Variants of a minibinder against ribosomal protein L9

The target was the 50S ribosomal protein L9 from Pseudomonas, possibly a single domain of it.

Target sequence: DSRAAQLAELEVTITATAGDEGKLFGSIGTHDIADALTASGVEVQKSEVRLPNGTIRNVGEFDVAVHLHAEVEATVRVVVVAA

Starting binder: SRLVEAIARVAEAGGPAAGRQMKQLFRAYFRELARRNPGGGSLDDELDFYARVLNRAPPEAARRVREFYFDNYLDDAELRRLRRRRRRLRRRNQ

Predicted complex (target, then binder):
């Protein structure tokens, strides 16, 4: 799947509101990640994004799985930064 | 609060810009919380805010809020906590 190859090379940055210690006000969910990936040129639906430990609540770098087909998963690097 | 009322009104009015408007109002709320709590966010505060919005909005508007934001940002455990918090807040207000 060509999307898998594109995602493996991709890093997206998401800006969020965070406190001095990096804990977010609110969260980054599958919808936010899908939107960021789609905006970067790789069409991804929220249903394809996997967050098994729940939404992202801290700034940092996260490896996020994208389930493209039954047996195809890609990992994309998501960087969450404070606004 | 004023932000709770504003989100409920936008959700009630609906229209093609409602999602963007609600997103902007949630962001304004989070900025206000950041000013008051420099150490960081709290899931309990976030869920309390969401519960107040849902309890203020008419049923159709509450569905819109849920569709656009909460189902995308909360996992199943967090959604269960939100439902319990809504019930607690409704009992206190009634």
């Amino acid at each position: 799947d060509s999307r898998a190859a594109q995602l493996a090379e991709l890093e997206v940055t998401i800006t969020a509101t965070a406190g001095d210690e990096g804990k977010l006000f609110g969260s980054i969910g599958t919808h936010d990640i899908a939107d960021a990936l789609t905006a970067s040129g790789v069409e991804v639906q929220k249903s394809e994004v996997r967050l098994p430990n729940g939404t992202i609540r801290n700034v940092g770098e996260f490896d996020v799985a994208v389930h493209l087909h039954a047996e195809v998963e890609a990992t994309v690097r998501v960087v969450v930064v404070a606004a | 609060s004023r932000l709770v009322e504003a989100i409920a009104r936008v959700a009630e009015a609906g229209g093609p810009a409602a999602g963007r408007q609600m997103k902007q109002l949630f962001r304004a709320y989070f900025r206000e919380l950041a000013r008051r709590n420099p150490g960081g966010g709290s899931l309990d505060d976030e869920l309390d805010f969401y519960a107040r919005v849902l309890n203020r909005a008419p049923p159709e508007a509450a569905r819109r809020v849920r569709e656009f934001y909460f189902d995308n940002y909360l996992d199943d455990a967090e959604l269960r906590r939100l439902r319990r918090r809504r019930r607690r807040l409704r009992r206190r207000n009634q």

No measurements underlie what follows; the structures and binding outcomes alike are predictions.

The first variant had asparagine in place of both Leu33 and Ala34, in the binder's second helix, where both had rested against Phe25 in a target loop. Per the model, the pair probably impaired recognition of the target, and the starting binder remained the working design. No reliable pose emerged. Asparagine is polar and a poor helix former, which may have unsettled this surface, though neither replacement was tested alone.

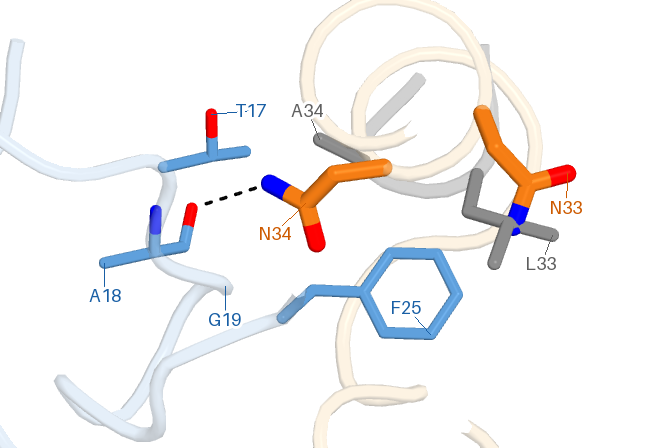
Asparagine at binder positions 33 and 34 near target Thr17, Ala18, Gly19 and Phe25, with old side chains gray, new ones orange and target residues blue. Each close-up shows one of several predicted models, with close polar atoms joined by dashes; a bond that most other predictions lack is treated as absent in the text.

Next came aspartate in place of binder Phe30, which lay against the target's Phe25 and Gly26 from the same helix. Basically, this pushed predicted binding downward, and it was set aside. The binder could not be placed with confidence, perhaps because, at this stage, the rest of the interface could not make up for the lost aromatic contact.

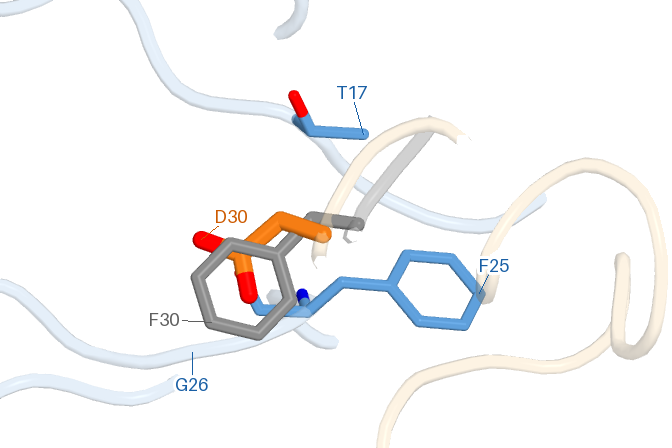
Aspartate in place of binder Phe30, with target Thr17, Phe25 and Gly26.

Another variant put arginine in place of binder Lys23, which had no steady target contact, and aspartate in place of Asn72, which touched target His31 from the fourth helix. When these were modeled, the complex was greatly stabilized, and the variant became the working design. Arg23 lay against His31 and hydrogen-bonded to it, Asp72 formed a salt bridge with target Lys46, and binder Tyr73 gained contact with target Gly29. Both new side chains found suitable polar partners, so either or both could have driven the gain.

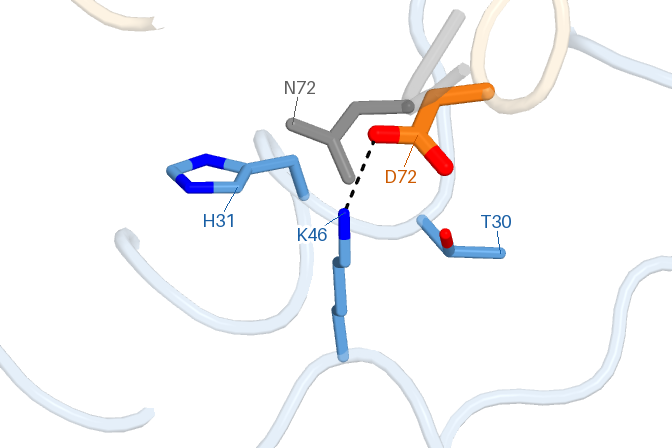
Aspartate in place of binder Asn72, with target Thr30, His31 and Lys46.

Tyrosine was then tried in place of binder Asp72, the partner of target Lys46. Per the model, it probably impaired recognition severely, so the aspartate stayed. There was no trustworthy pose. A bulky neutral ring cannot form the salt bridge, which suggested that a compact acid suited this spot.

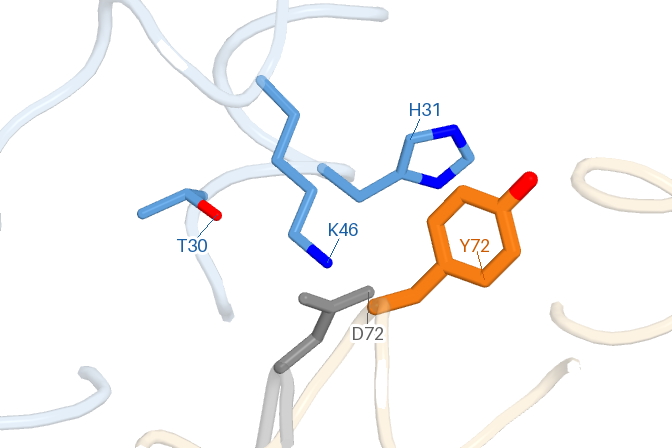
Tyrosine in place of binder Asp72, with target Thr30, His31 and Lys46.

The following variant had tyrosine in place of binder Leu33, which leaned on target Phe25, and phenylalanine in place of Asn37, a loop residue that only grazed it. Basically, the pair pushed predicted binding far downward and was dropped. Tyr33 still met Phe25, and Phe37 hardly reached it. Elsewhere, binder Pro38 and Tyr73 lost backbone hydrogen bonds to target Asp20 and Ser27, while Asp72 traded its packing against Lys46 for contact with His31. The added bulk may have shifted the binder on the target.

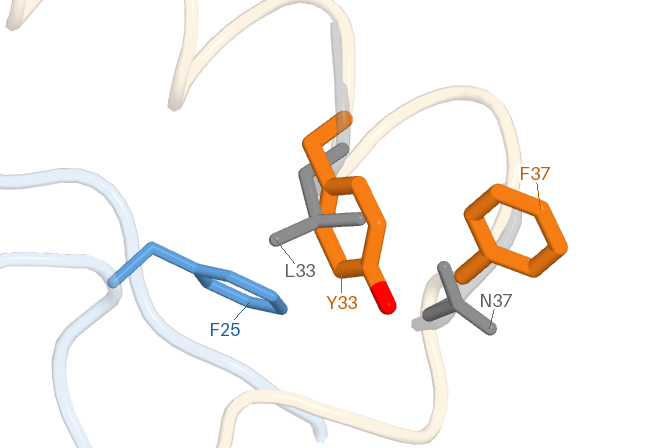
Tyrosine and phenylalanine at binder positions 33 and 37, with target Phe25.

Proline was put in place of Gly41, a binder loop residue whose backbone hydrogen-bonded to target Lys23. When this was modeled, the complex was stabilized, and Pro41 joined the working design. The hydrogen bond gave way to close contact with target Lys23, Leu24 and Phe25. The ring probably supplied nonpolar surface that glycine lacked, and may also have stiffened the loop.

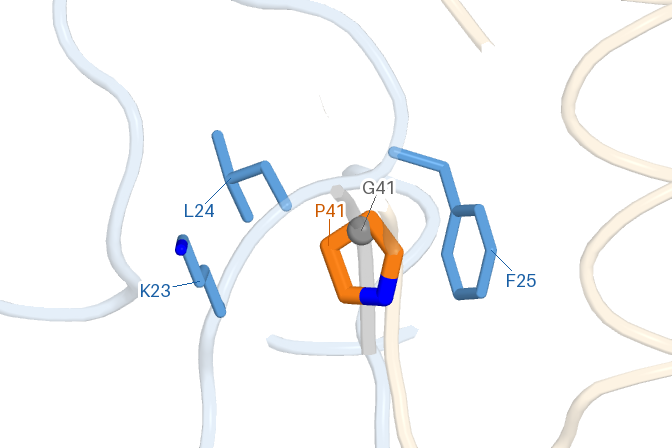
Proline in place of binder Gly41, with target Lys23, Leu24 and Phe25.

The next variant combined arginine in place of binder Pro38, which shared a backbone hydrogen bond with target Asp20, and glutamine in place of Asp72, which paired with target Lys46. Per the model, these probably impaired recognition badly, and neither was kept. No dependable pose was found. Losing the charge at 72 fitted the earlier tyrosine result, but a looser loop at 38 could also have contributed.

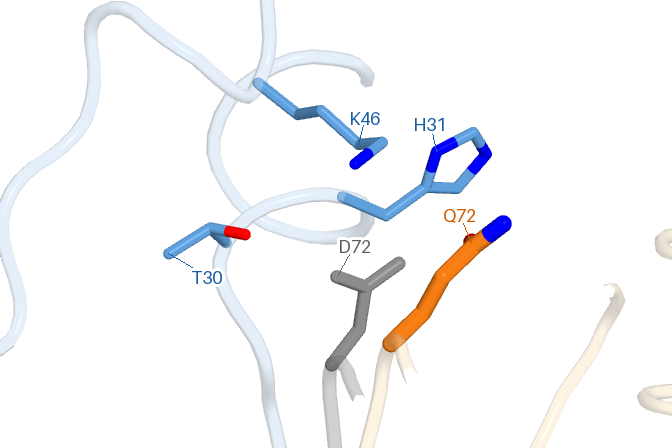
Glutamine in place of binder Asp72, with target Thr30, His31 and Lys46.

Aspartate in place of binder Phe30 returned, now with glutamate in place of Leu33. Both old residues touched target Phe25, and Phe30 also touched Gly26. Basically, the pair pushed predicted binding upward and entered the working design. Both acids still lay against Phe25, and binder Tyr73 gained contact with target Ile28, while Asn37 lost its packing against Phe25. These contacts did not readily explain the gain. Asp30 had fared poorly alone, so its effect apparently depended on Glu33 or on the replacements adopted since.

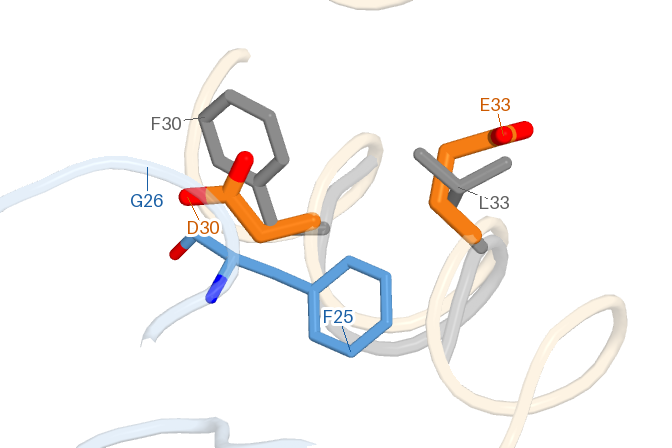
Aspartate and glutamate at binder positions 30 and 33, with target Phe25 and Gly26.

Isoleucine went in place of Gly40, a binder loop residue that brushed target Gly19 and Phe25. When it was modeled, the complex was essentially unaffected, and the glycine stayed. Ile40 touched target Glu21, Pro41 reached target Gly19, and the backbone bond to Asp20 moved from binder Pro38 to Gly39. The loop seemed to rearrange its contacts without net benefit.

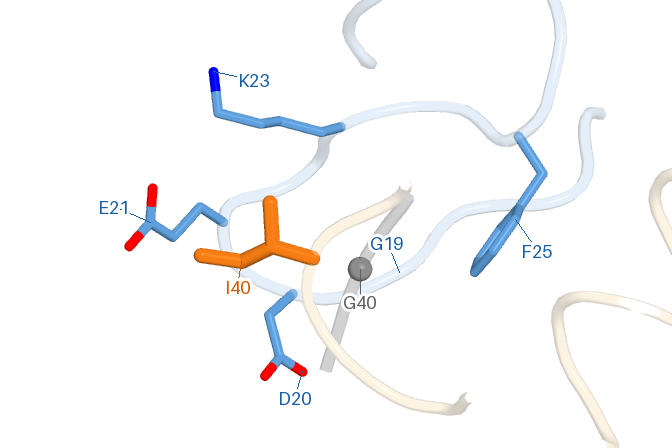
Isoleucine in place of binder Gly40, with target Gly19, Asp20, Glu21, Lys23 and Phe25.

A further variant had proline in place of binder Arg31, which skimmed target Thr17, and lysine in place of Pro41, which sat against target Lys23, Leu24 and Phe25. Per the model, this probably did major harm to recognition, and it was discarded. The pose became uncertain. Proline could have disrupted the second helix, while lysine removed the ring at 41 and brought positive charge toward target Lys23; the two effects could not be separated.

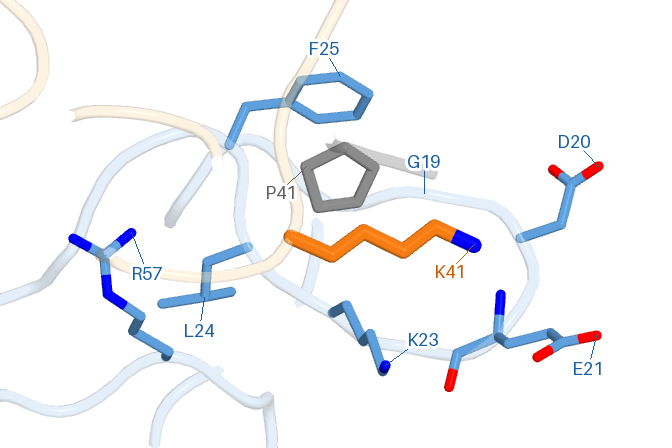
Lysine in place of binder Pro41, with the variant laid onto the earlier design's pose and target Gly19, Asp20, Glu21, Lys23, Leu24, Phe25 and Arg57 drawn.

Histidine was tried in place of binder Asn37, at the fringe of target Phe25, along with glutamate in place of Arg81, which had no lasting target contact from the fifth helix. Basically, predicted binding went nowhere, and the working design stood. His37 remained marginal and Glu81 found no partner, so both positions probably lay too far out to matter much.

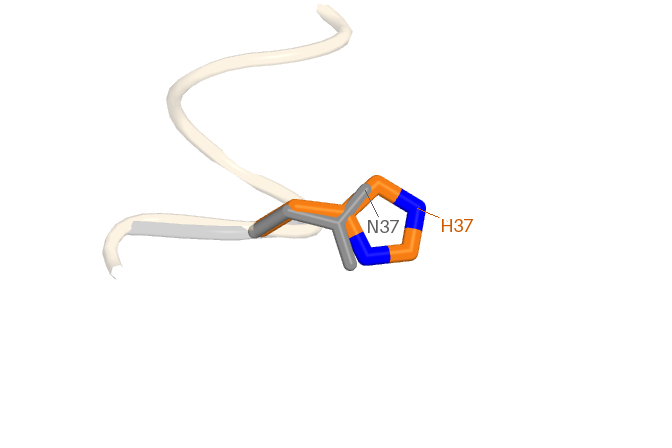
Histidine in place of binder Asn37, with no target residue close enough to be drawn.

Histidine in place of binder Asn37 was then paired with arginine in place of Gly39. The asparagine had only glancing contact with target Phe25, and the glycine with Gly19, Asp20 and Glu21. When these were modeled, the complex was about as stable as before, and neither was adopted. His37 again stayed peripheral, while Arg39 made a backbone-to-backbone hydrogen bond with Asp20, a bond that needs no particular side chain.

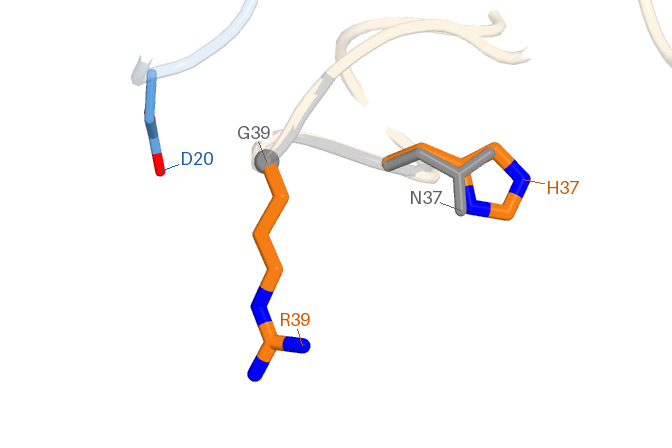
Arginine and histidine at binder positions 39 and 37, with target Asp20.

Arginine in place of binder Gly39, at the edge of that same target loop, was also tested alone. Per the model, it probably left recognition intact, and the working design was unchanged. The backbone bond to target Asp20 reappeared, but no salt bridge formed despite the nearby acids, which may explain why the charge added nothing.

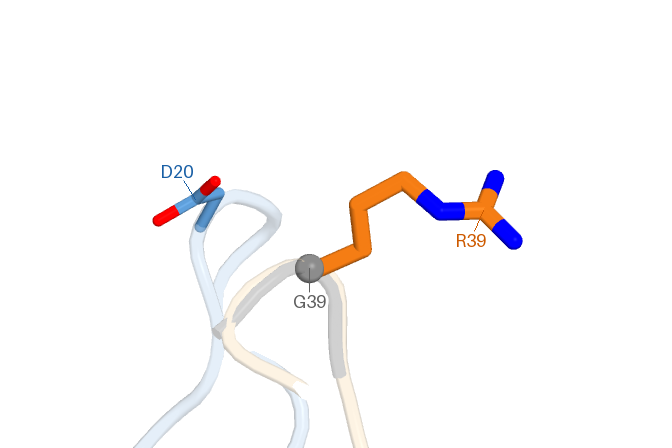
Arginine in place of binder Gly39, with target Asp20.

The next variant had glycine in place of binder Tyr73 and histidine in place of Glu78. Tyr73 had made backbone hydrogen bonds with target Ser27 and Thr55, lain along Ser27, Ile28, Gly29 and Asp32, and hydrogen-bonded to Asp32. Glu78, in the fifth helix, had formed a salt bridge with target Arg57. Basically, the pair pushed predicted binding steeply downward and was rejected. Neither new residue held a steady contact. Binder Asp72 left Lys46 for Gly29 and Thr30, and Arg23 paired with target Asp35, suggesting that the binder had slid after losing its anchors.

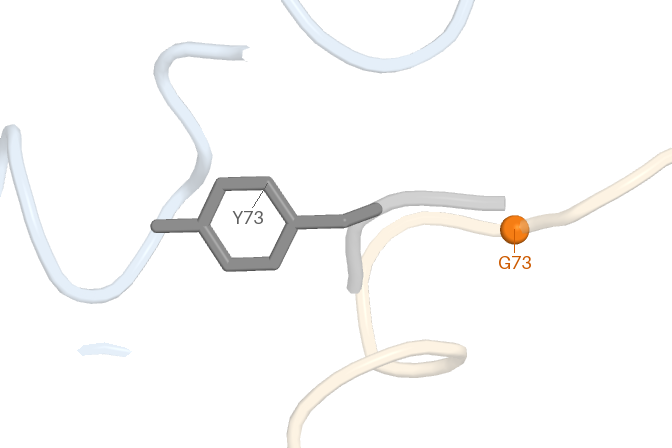
Glycine in place of binder Tyr73, with the old binder laid onto the new pose and no target residue close enough to be drawn.

Lysine alone was then put in place of binder Glu78, the partner of target Arg57. When it was modeled, the complex was strongly destabilized, so the glutamate stayed. Lys78 sat close to the like-charged Arg57. Binder Tyr73 lost its backbone bond to Ser27 and contact with Ile28, and Asp72 no longer lay against Lys46. New polar links, from binder Arg23, Glu46 and Asp72 to target Asp35, Gly26 and Thr30 respectively, did not compensate. Turning attraction into repulsion was the likely cause.

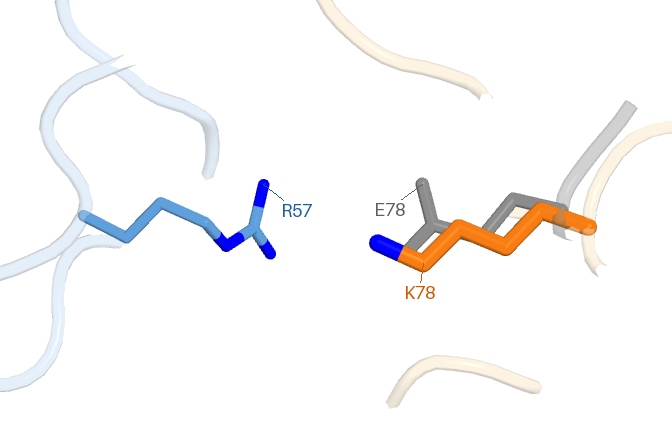
Lysine in place of binder Glu78, with the old binder laid onto the new pose and target Arg57 drawn.

Another variant placed lysine in place of both binder Glu46, which formed a salt bridge with target Arg57 from the third helix, and Leu74, a loop residue just within reach of target Thr55 and Arg57. Per the model, these probably impaired recognition greatly, and both were abandoned. No convincing pose remained. Positive charge near Arg57 again seemed unwelcome, though neither lysine could be singled out.

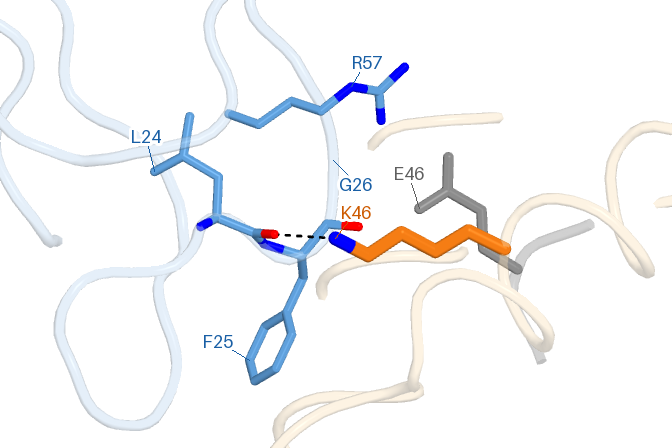
Lysine in place of binder Glu46, with target Leu24, Phe25, Gly26 and Arg57.

Tyrosine in place of binder Arg66, which had no steady target contact, came with glutamine in place of Tyr73, which covered target Ser27 to Gly29 and hydrogen-bonded with Ser27, Asp32 and Thr55. Basically, the pair pushed predicted binding upward and became part of the working design. Gln73 lost the ring's packing but kept those hydrogen bonds and added another to Ser27, while binder Arg23 gained a salt bridge with Asp32. Hydrogen bonding may have mattered more than aromatic bulk here. Tyr66 stayed out of contact, but an indirect contribution could not be excluded.

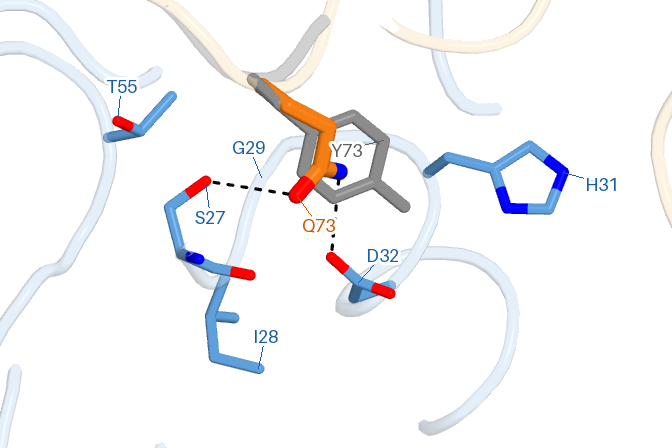
Glutamine in place of binder Tyr73, with target Ser27, Ile28, Gly29, His31, Asp32 and Thr55.

Proline was tried in place of binder Asp30, which rested on target Phe25, together with aspartate in place of Glu78, the partner of Arg57. When these were modeled, the complex was heavily destabilized, and the working design was retained. The binder had no well-defined pose. Proline may have distorted the second helix, or the shorter acid may have fallen short of Arg57.

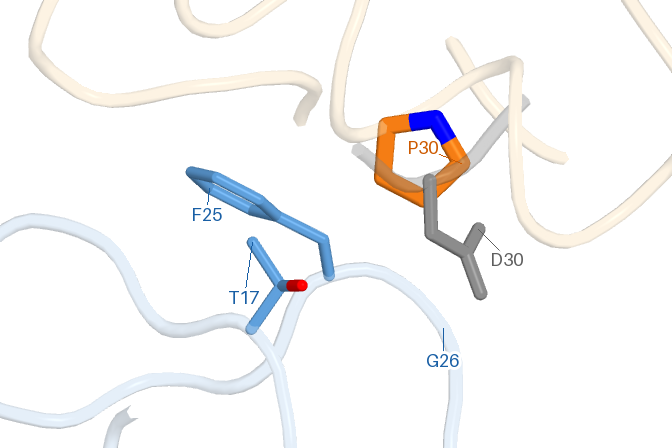
Proline in place of binder Asp30, with target Thr17, Phe25 and Gly26.

The best design overall carried Arg23, Asp30, Glu33, Pro41, Tyr66, Asp72 and Gln73. It was predicted to bind far better than the starting binder, with a confidently modeled interface.

Final binder: SRLVEAIARVAEAGGPAAGRQMRQLFRAYDREEARRNPGGPSLDDELDFYARVLNRAPPEAARRVYEFYFDDQLDDAELRRLRRRRRRLRRRNQ

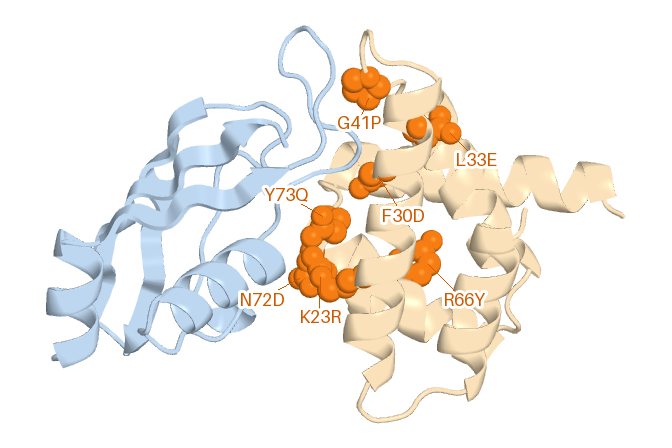
The whole final complex, with the target pale blue, the binder pale orange and side chains that differ from the start as orange spheres.

The predictions favored a binder that met the target's charges: acids at 46 and 78 facing Arg57, aspartate at 72 facing Lys46, and arginines at 23 and 27 facing Asp32, with Arg23 also engaging His31. At 73 they favored a hydrogen-bonding residue such as glutamine, linked to target Ser27, Asp32 and Thr55. Target Phe25 was best covered by Pro41 together with Asp30, Glu33 and Ala34, although Asp30 helped only in combination. Pro38 held target Asp20 through the backbone, while the replacements at 39 and 40 made little difference.

The predictions argued most directly against positive charge near Arg57 and tyrosine at 72. On the less certain evidence of paired replacements, they also disfavored proline within the second helix, asparagines at 33 and 34, aromatic rings at 33 and 37, and stripping the side chain from 73.